The surface that the binder covers is formed by two helical stretches of the target and nearby loops, and it mixes hydrophobic, polar and charged side chains. The target is a DUF1652 domain-containing protein from an unclassified Pseudomonas. The design is a 64-residue minibinder with two helices, joined by a loop, to present to it.

Target sequence: MFLSALELRNIVESSFLPKRCQCTLSPDLSMTVKVYSDRETDHLDLMVTGINAKHLNGCREINDLIAGLRSEMQHREANRPLHPDRKAL

Starting binder: SDEIRREIEEFFRFHIERLRTIMRQPEVSEKRKEEARRRILKIFRQFFRLYPEEAREALERILQ

Predicted starting complex, target first:
């Protein structure tokens, strides 16, 4: 199965709708995913960098990525600190 | 192939359920719902272009 970088970005960004999501790919195929809060316009509900996109070449791999990111976002919401200003790296 | 159809079917089921969930949320504006529908349908159209037989079979199995 083959997907373009644009198609992969659309899939990842669409997987967090209705939340606004920005997915970017660097030239070395390192992916960054930012999911923005619905309630706090300047706040990220999730930020993950350094995702290796070189092996995201099938529906299974993409589904696993999305499920992992959504699980991480839900875990962060459940354990949200009083001051959420920290790096996700 | 049957493996490709199965992968596409799993993928379509995931995004169909997400779209249904979005459409049921009253707090999501109609503009946002329309955007979600458009973007998710674009994903389906891409798979129909790349794997027309497998995507059709996958959708048929979902709609059974």
């Amino acid at each position: 199965m083959f997907l373009s970088a644009l198609e992969l970005r659309n899939i990842v960004e669409s997987s967090f709708l209705p939340k606004r999501c920005q997915c970017t790919l660097s030239p070395d195929l390192s992916m960054t995913v930012k999911v923005y809060s619905d309630r706090e316009t300047d706040h990220l509900d999730l930020m993950v960098t350094g995702i290796n996109a070189k092996h995201l070449n099938g529906c299974r791999e993409i589904n696993d990525l999305i499920a992992g990111l959504r699980s991480e976002m839900q875990h962060r919401e459940a354990n949200r600190p009083l001051h959420p200003d920290r790096k996700a790296l | 192939s049957d493996e490709i159809r199965r992968e596409i079917e799993e993928f379509f089921r995931f995004h169909i359920e997400r779209l249904r969930t979005i459409m049921r949320q009253p707090e999501v504006s109609e503009k946002r719902k329309e955007e979600a529908r458009r973007r998710i349908l674009k994903i389906f159209r891409q798979f129909f272009r790349l794997y027309p037989e497998e995507a059709r079979e996958a959708l048929e199995r979902i709609l059974q």

Each round makes one change to the incumbent, the best design so far, and is judged against it. All structures and shifts in binding described here are computational predictions, not laboratory observations. The starting binder has no reliable placement on the target, so its contacts are unknown.

## Round 1: F11Y

F11Y adds a hydroxyl to Phe11, in the binder's first helix, whose target partners are undetermined. The change lowers predicted affinity. The variant cannot be placed reliably either, so no contact explains the loss, although burying a hydroxyl without a hydrogen-bond partner is generally costly. Phe11 stays.

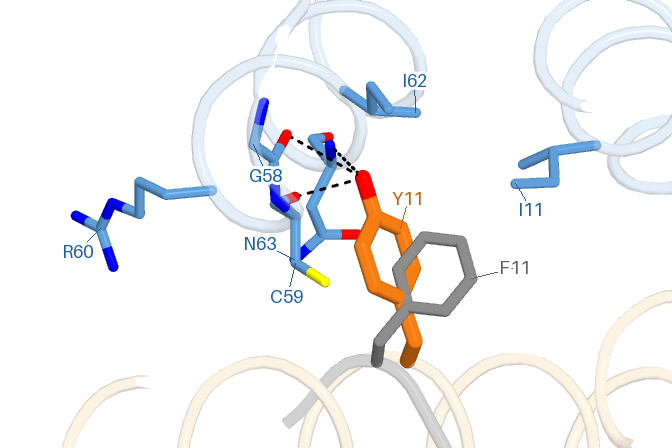
F11Y, with the old side chain in gray, the new one in orange, and target residues including Ile11, Cys59, Ile62 and Asn63 in blue. In every panel, a dashed line is a polar contact in that particular model; the text follows the consensus of the predictions, so the two can differ.

## Round 2: E7N

E7N replaces the binder's Glu7, a first-helix residue with no assigned contacts, with a shorter, neutral amide. This seems not to matter for predicted binding. The binding geometry remains unsettled, and the change is not kept.

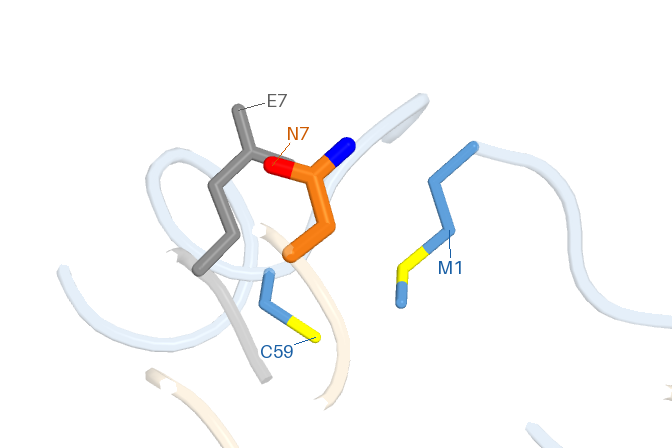
E7N, shown with target Met1 and Cys59.

## Round 3: F11S

The binder is changed by F11S, which trades the ring of Phe11, its partners still unknown, for a small polar group. What follows for computed binding is impairment. Lost hydrophobic surface is a plausible cause, though there is no dependable complex to confirm it. The change is dropped.

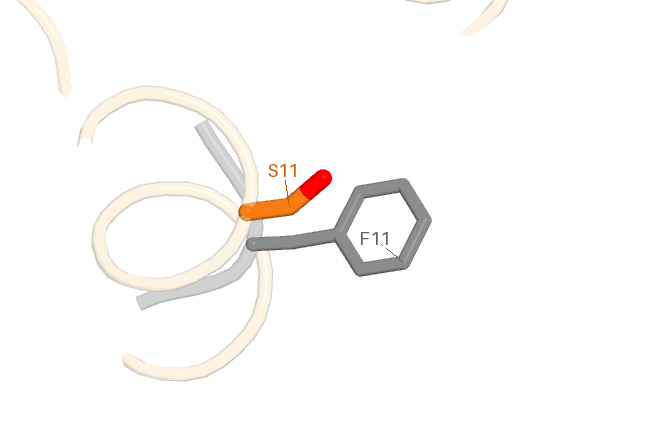
F11S, with the old binder laid onto the new pose and no target residue near enough to be drawn.

## Round 4: F11W

F11W puts a larger aromatic ring at the same binder position. Predicted binding goes down, and the placement is again uncertain. With smaller, larger and more polar replacements all faring worse, the position appears to prefer both the size and the nonpolar character of phenylalanine.

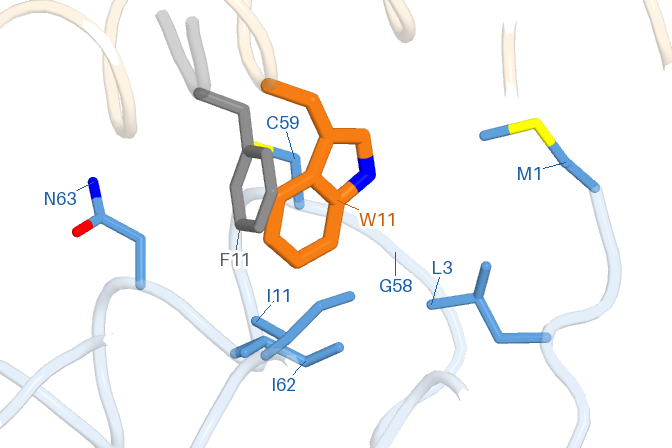
F11W among target residues including Leu3, Ile11, Cys59 and Ile62.

## Round 5: R18T

R18T exchanges Arg18, a long, positive side chain of unknown contacts in the binder's first helix, for a short polar one. The substitution is about neutral with respect to modelled affinity. It yields no trustworthy geometry to interpret, and the incumbent keeps its arginine.

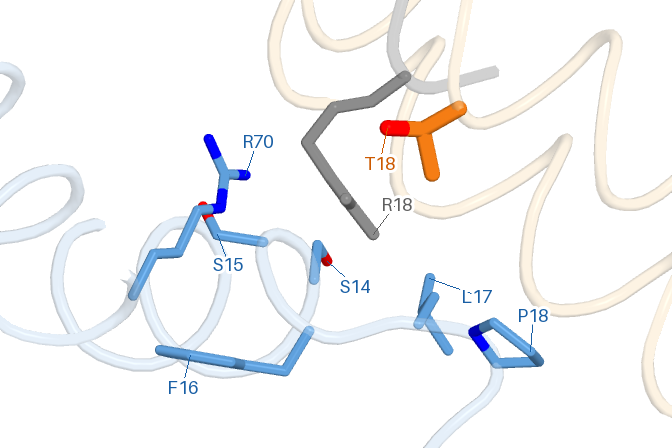
R18T beside target Ser14, Ser15, Leu17, Pro18 and Arg70.

## Round 6: R39K

In the binder's second helix, R39K keeps the positive charge of Arg39, whose partners are unresolved, but carries it on an amine. The change is predicted to weaken binding and is discarded. No contacts can be read from the variant, but the result suggests that arginine's reach or hydrogen bonding matters beyond its charge.

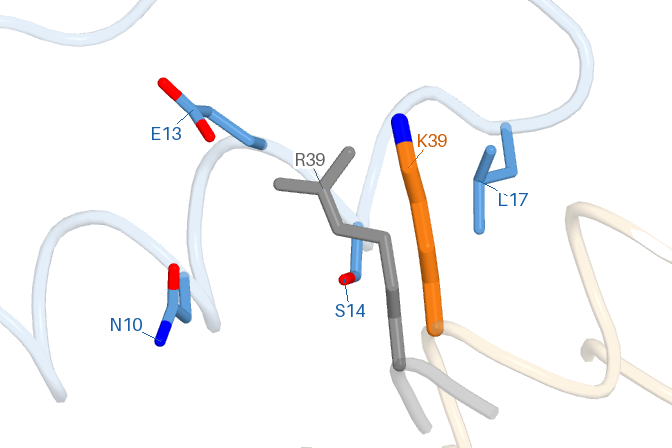
R39K with target Asn10, Glu13, Ser14 and Leu17.

## Round 7: E10I

E10I puts a branched hydrocarbon in place of the binder's Glu10, a first-helix acid with no established partner. It leaves predicted affinity essentially unchanged. The new isoleucine makes no consistent contact with the target, which may be why the added hydrophobicity earns nothing. Glu10 is retained.

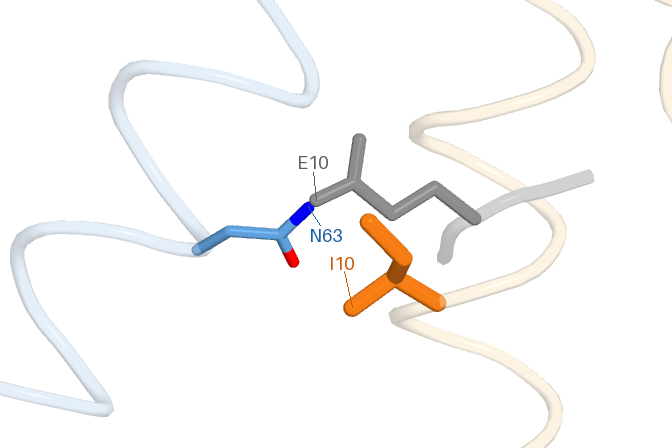
E10I, shown with target Asn63.

## Round 8: I43Y

I43Y replaces Ile43 in the binder's second helix, its contacts likewise undefined, with a bulky phenol ring. In the model, this seems to hurt binding. The ring may be hard to accommodate, but without a credible complex that is only a guess. Ile43 stays.

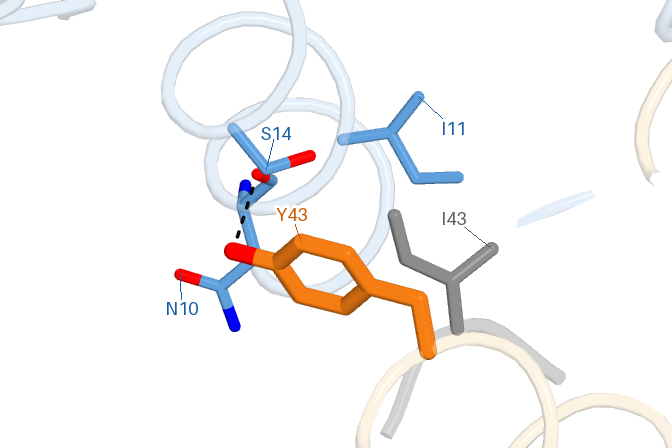
I43Y near target Asn10, Ile11 and Ser14.

## Round 9: A36M

A36M extends the binder's Ala36, a second-helix residue with no known target neighbor, into a long, flexible side chain. The computed consequence is impaired binding. The variant's position is too uncertain to supply a reason, and the starting design remains the incumbent.

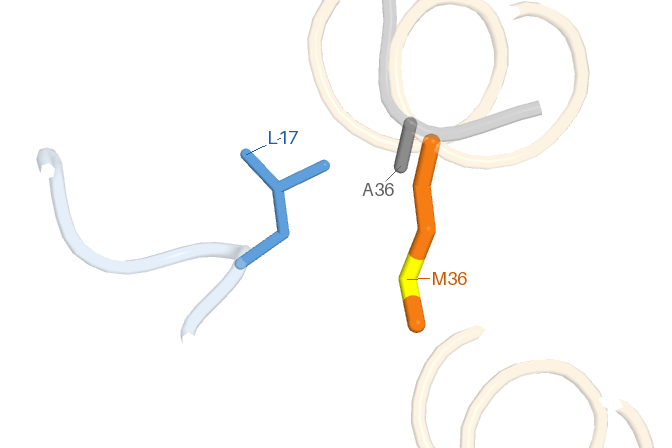
A36M, shown with target Leu17.

## Round 10: E7D

E7D shortens the binder's Glu7, still without assigned contacts, by one methylene while keeping its charge. Predicted binding goes up, and this variant becomes the incumbent.

The binder now has a well-defined placement, in which its Asp7 rests against target Arg60 and forms a salt bridge with it. Asparagine, similar in length but uncharged, makes no difference in round 2, and the original glutamate has the charge on a longer arm. The likely lesson is that charge and length count together: a shorter side chain may hold the carboxylate where the arginine can meet it, with less flexibility to give up.

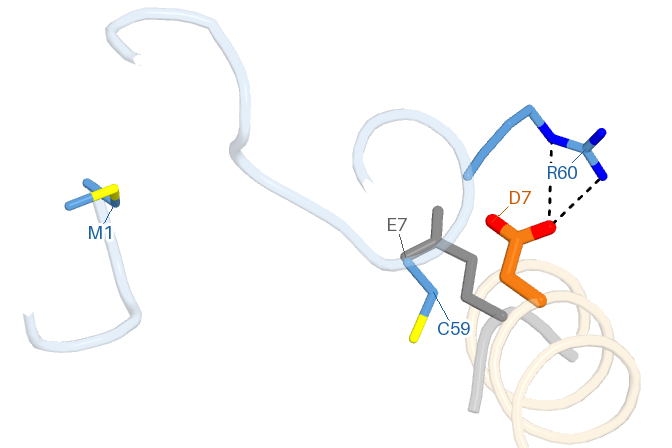
E7D with target Met1, Cys59 and Arg60.

## Round 11: R39E

R39E reverses the charge of binder Arg39. In the incumbent, this arginine forms a salt bridge with target Glu13, hydrogen-bonds to target Asn10 and lies against target Leu17. The substitution reduces expected affinity for the target and is not kept. The variant loses its clear placement, plausibly because an acid facing Glu13 turns attraction into repulsion.

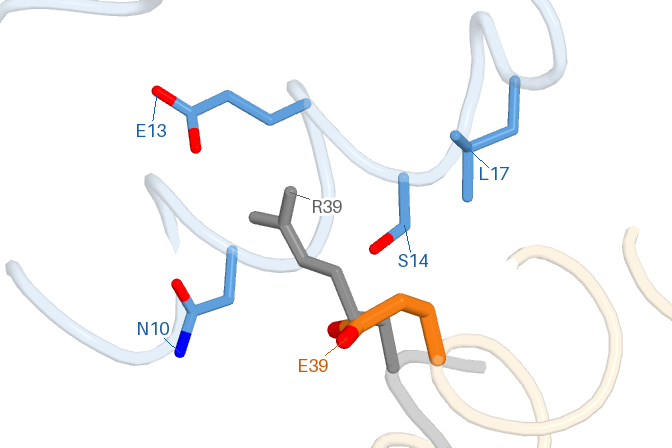
R39E beside target Asn10, Glu13, Ser14 and Leu17.

## Round 12: F11W

F11W is now made in the binder carrying Asp7, where Phe11 nestles against target Ile11, Ile62 and Asn63. The change is predicted to weaken binding greatly, and no reliable complex remains. The space between the target's helices probably fits a phenyl ring closely. That would account for all the replacements tried, with tryptophan too large, tyrosine too long or polar, and serine too small. Phe11 is kept.

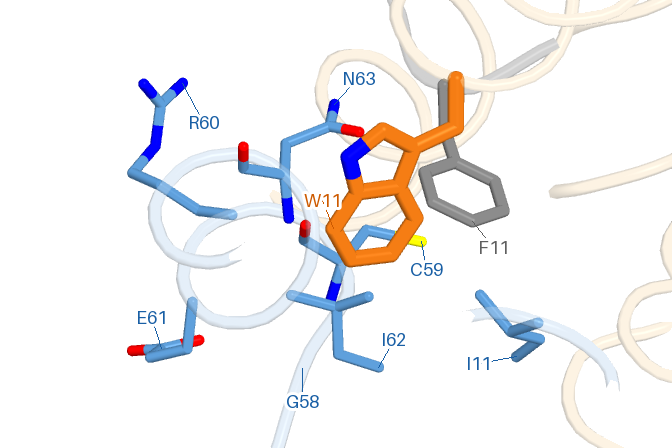
F11W laid onto the earlier design's pose, with target residues including Ile11, Cys59, Ile62 and Asn63.

## Round 13: I22S

Binder Ile22, late in the first helix, touches Leu17 and Pro18 in a target loop, and I22S makes it small and polar. The change sharply lowers predicted affinity and is rejected. The variant has no settled position on the target. Serine presumably cannot replace the hydrocarbon surface that isoleucine offers these nonpolar residues.

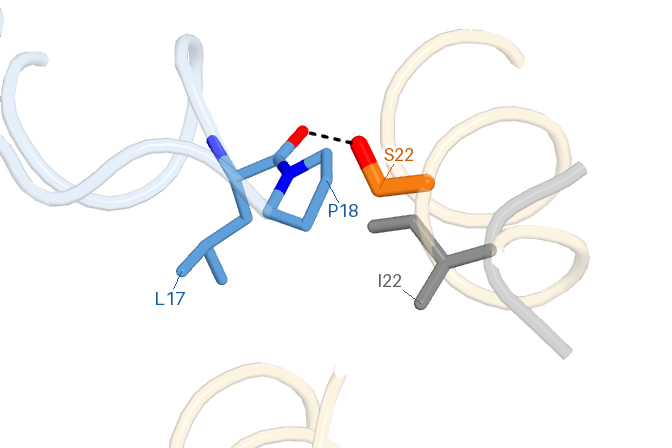
I22S with target Leu17 and Pro18.

## Round 14: I22F

I22F offers the same target pair, Leu17 and Pro18, a larger hydrophobic side chain. This seems to hurt modelled binding badly, again leaving the geometry unresolved. Taken with the serine result, it suggests that shape matters as well as hydrophobicity, since a flat, rigid ring may not fit where a compact branched chain does. Ile22 stays.

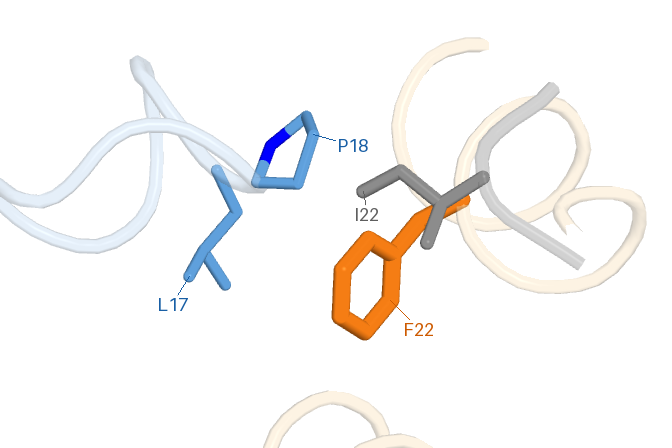
I22F with target Leu17 and Pro18.

## Round 15: R39T

The binder is changed by R39T, which puts a short, neutral residue where arginine engages target Asn10, Glu13 and Leu17. What follows is weaker predicted binding, with no dependable placement, so the incumbent stands. Threonine brings no repelling charge, which points to the loss of arginine's own interactions. Lysine's result in the starting design also fits a need for the long guanidinium-tipped side chain.

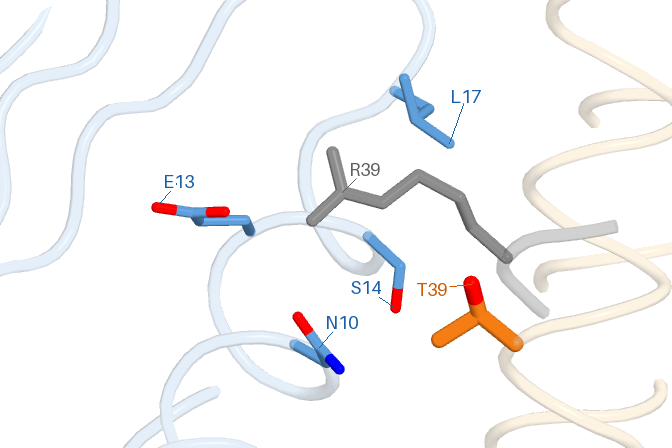
R39T near target Asn10, Glu13, Ser14 and Leu17.

## Round 16: R18L

R18L makes binder Arg18 nonpolar. The arginine hydrogen-bonds to the backbone of target Ser14, Ser15 and Leu17, leans on Ser15, and sits near the like charge of target Arg70. Predicted binding goes up by a large margin, and the variant becomes the incumbent.

Leu18 keeps the contact with Ser15 and gives up the hydrogen bonds. Elsewhere, binder Asp7 gains a backbone hydrogen bond with target Asn63, and binder Glu10 comes to rest against that same residue. Binder Phe11 exchanges its contact with Asn63 for one with target Ile66, while binder His15 no longer packs against target Ser15.

Relief of repulsion from Arg70 probably helps. However, threonine also removes the charge and brings no gain in round 5, albeit in a binder lacking Asp7. Leucine's larger nonpolar surface and greater preference for helices may therefore contribute too, letting the first helix seat more favorably.

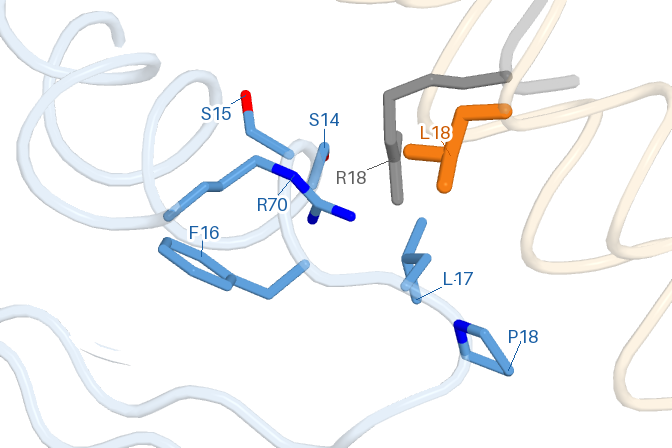
R18L beside target Ser14, Ser15, Leu17, Pro18 and Arg70.

## The final design and what the target favors

The best design carries E7D+R18L. It has a confidently modelled interface and is predicted to bind far better than the start.

Final binder: SDEIRRDIEEFFRFHIELLRTIMRQPEVSEKRKEEARRRILKIFRQFFRLYPEEAREALERILQ

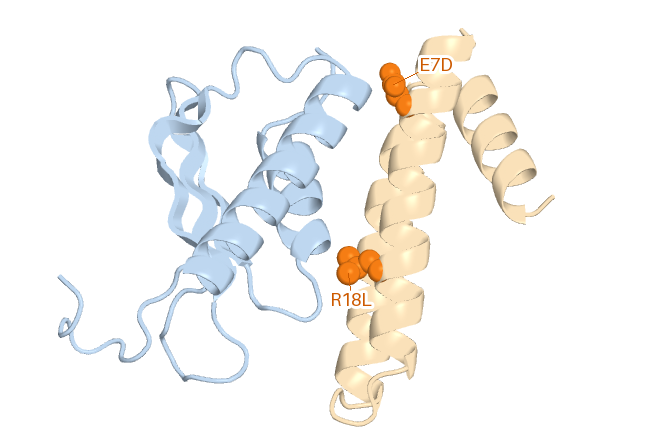
The whole final complex, with the target in pale blue, the binder in pale orange, and the side chains from E7D+R18L as orange spheres.

The predictions favor a binder that lays closely fitting hydrophobic side chains across the target's helices. Binder Phe11 meets target Ile11, Cys59, Ile62 and Ile66, binder Leu18 covers target Ser15, and binder Ile22 fits against the target loop at Leu17 and Pro18. The binder's Phe14, Ile43, Phe47 and Leu50 extend this packing, though of these only Ile43 is tested.

Around that core, the model favors complementary charges of suitable length: a short acid at binder position 7 for target Arg60, and arginine at position 39 for target Glu13. Binder Arg49 adds an untested salt bridge to target Glu7.

On the binder, the predictions argue against resizing or adding polarity to Phe11 and Ile22, replacing Arg39 even with lysine, and introducing methionine at 36 or tyrosine at 43. At position 18, near target Arg70, they prefer leucine to a positively charged arginine, even at the price of hydrogen bonds.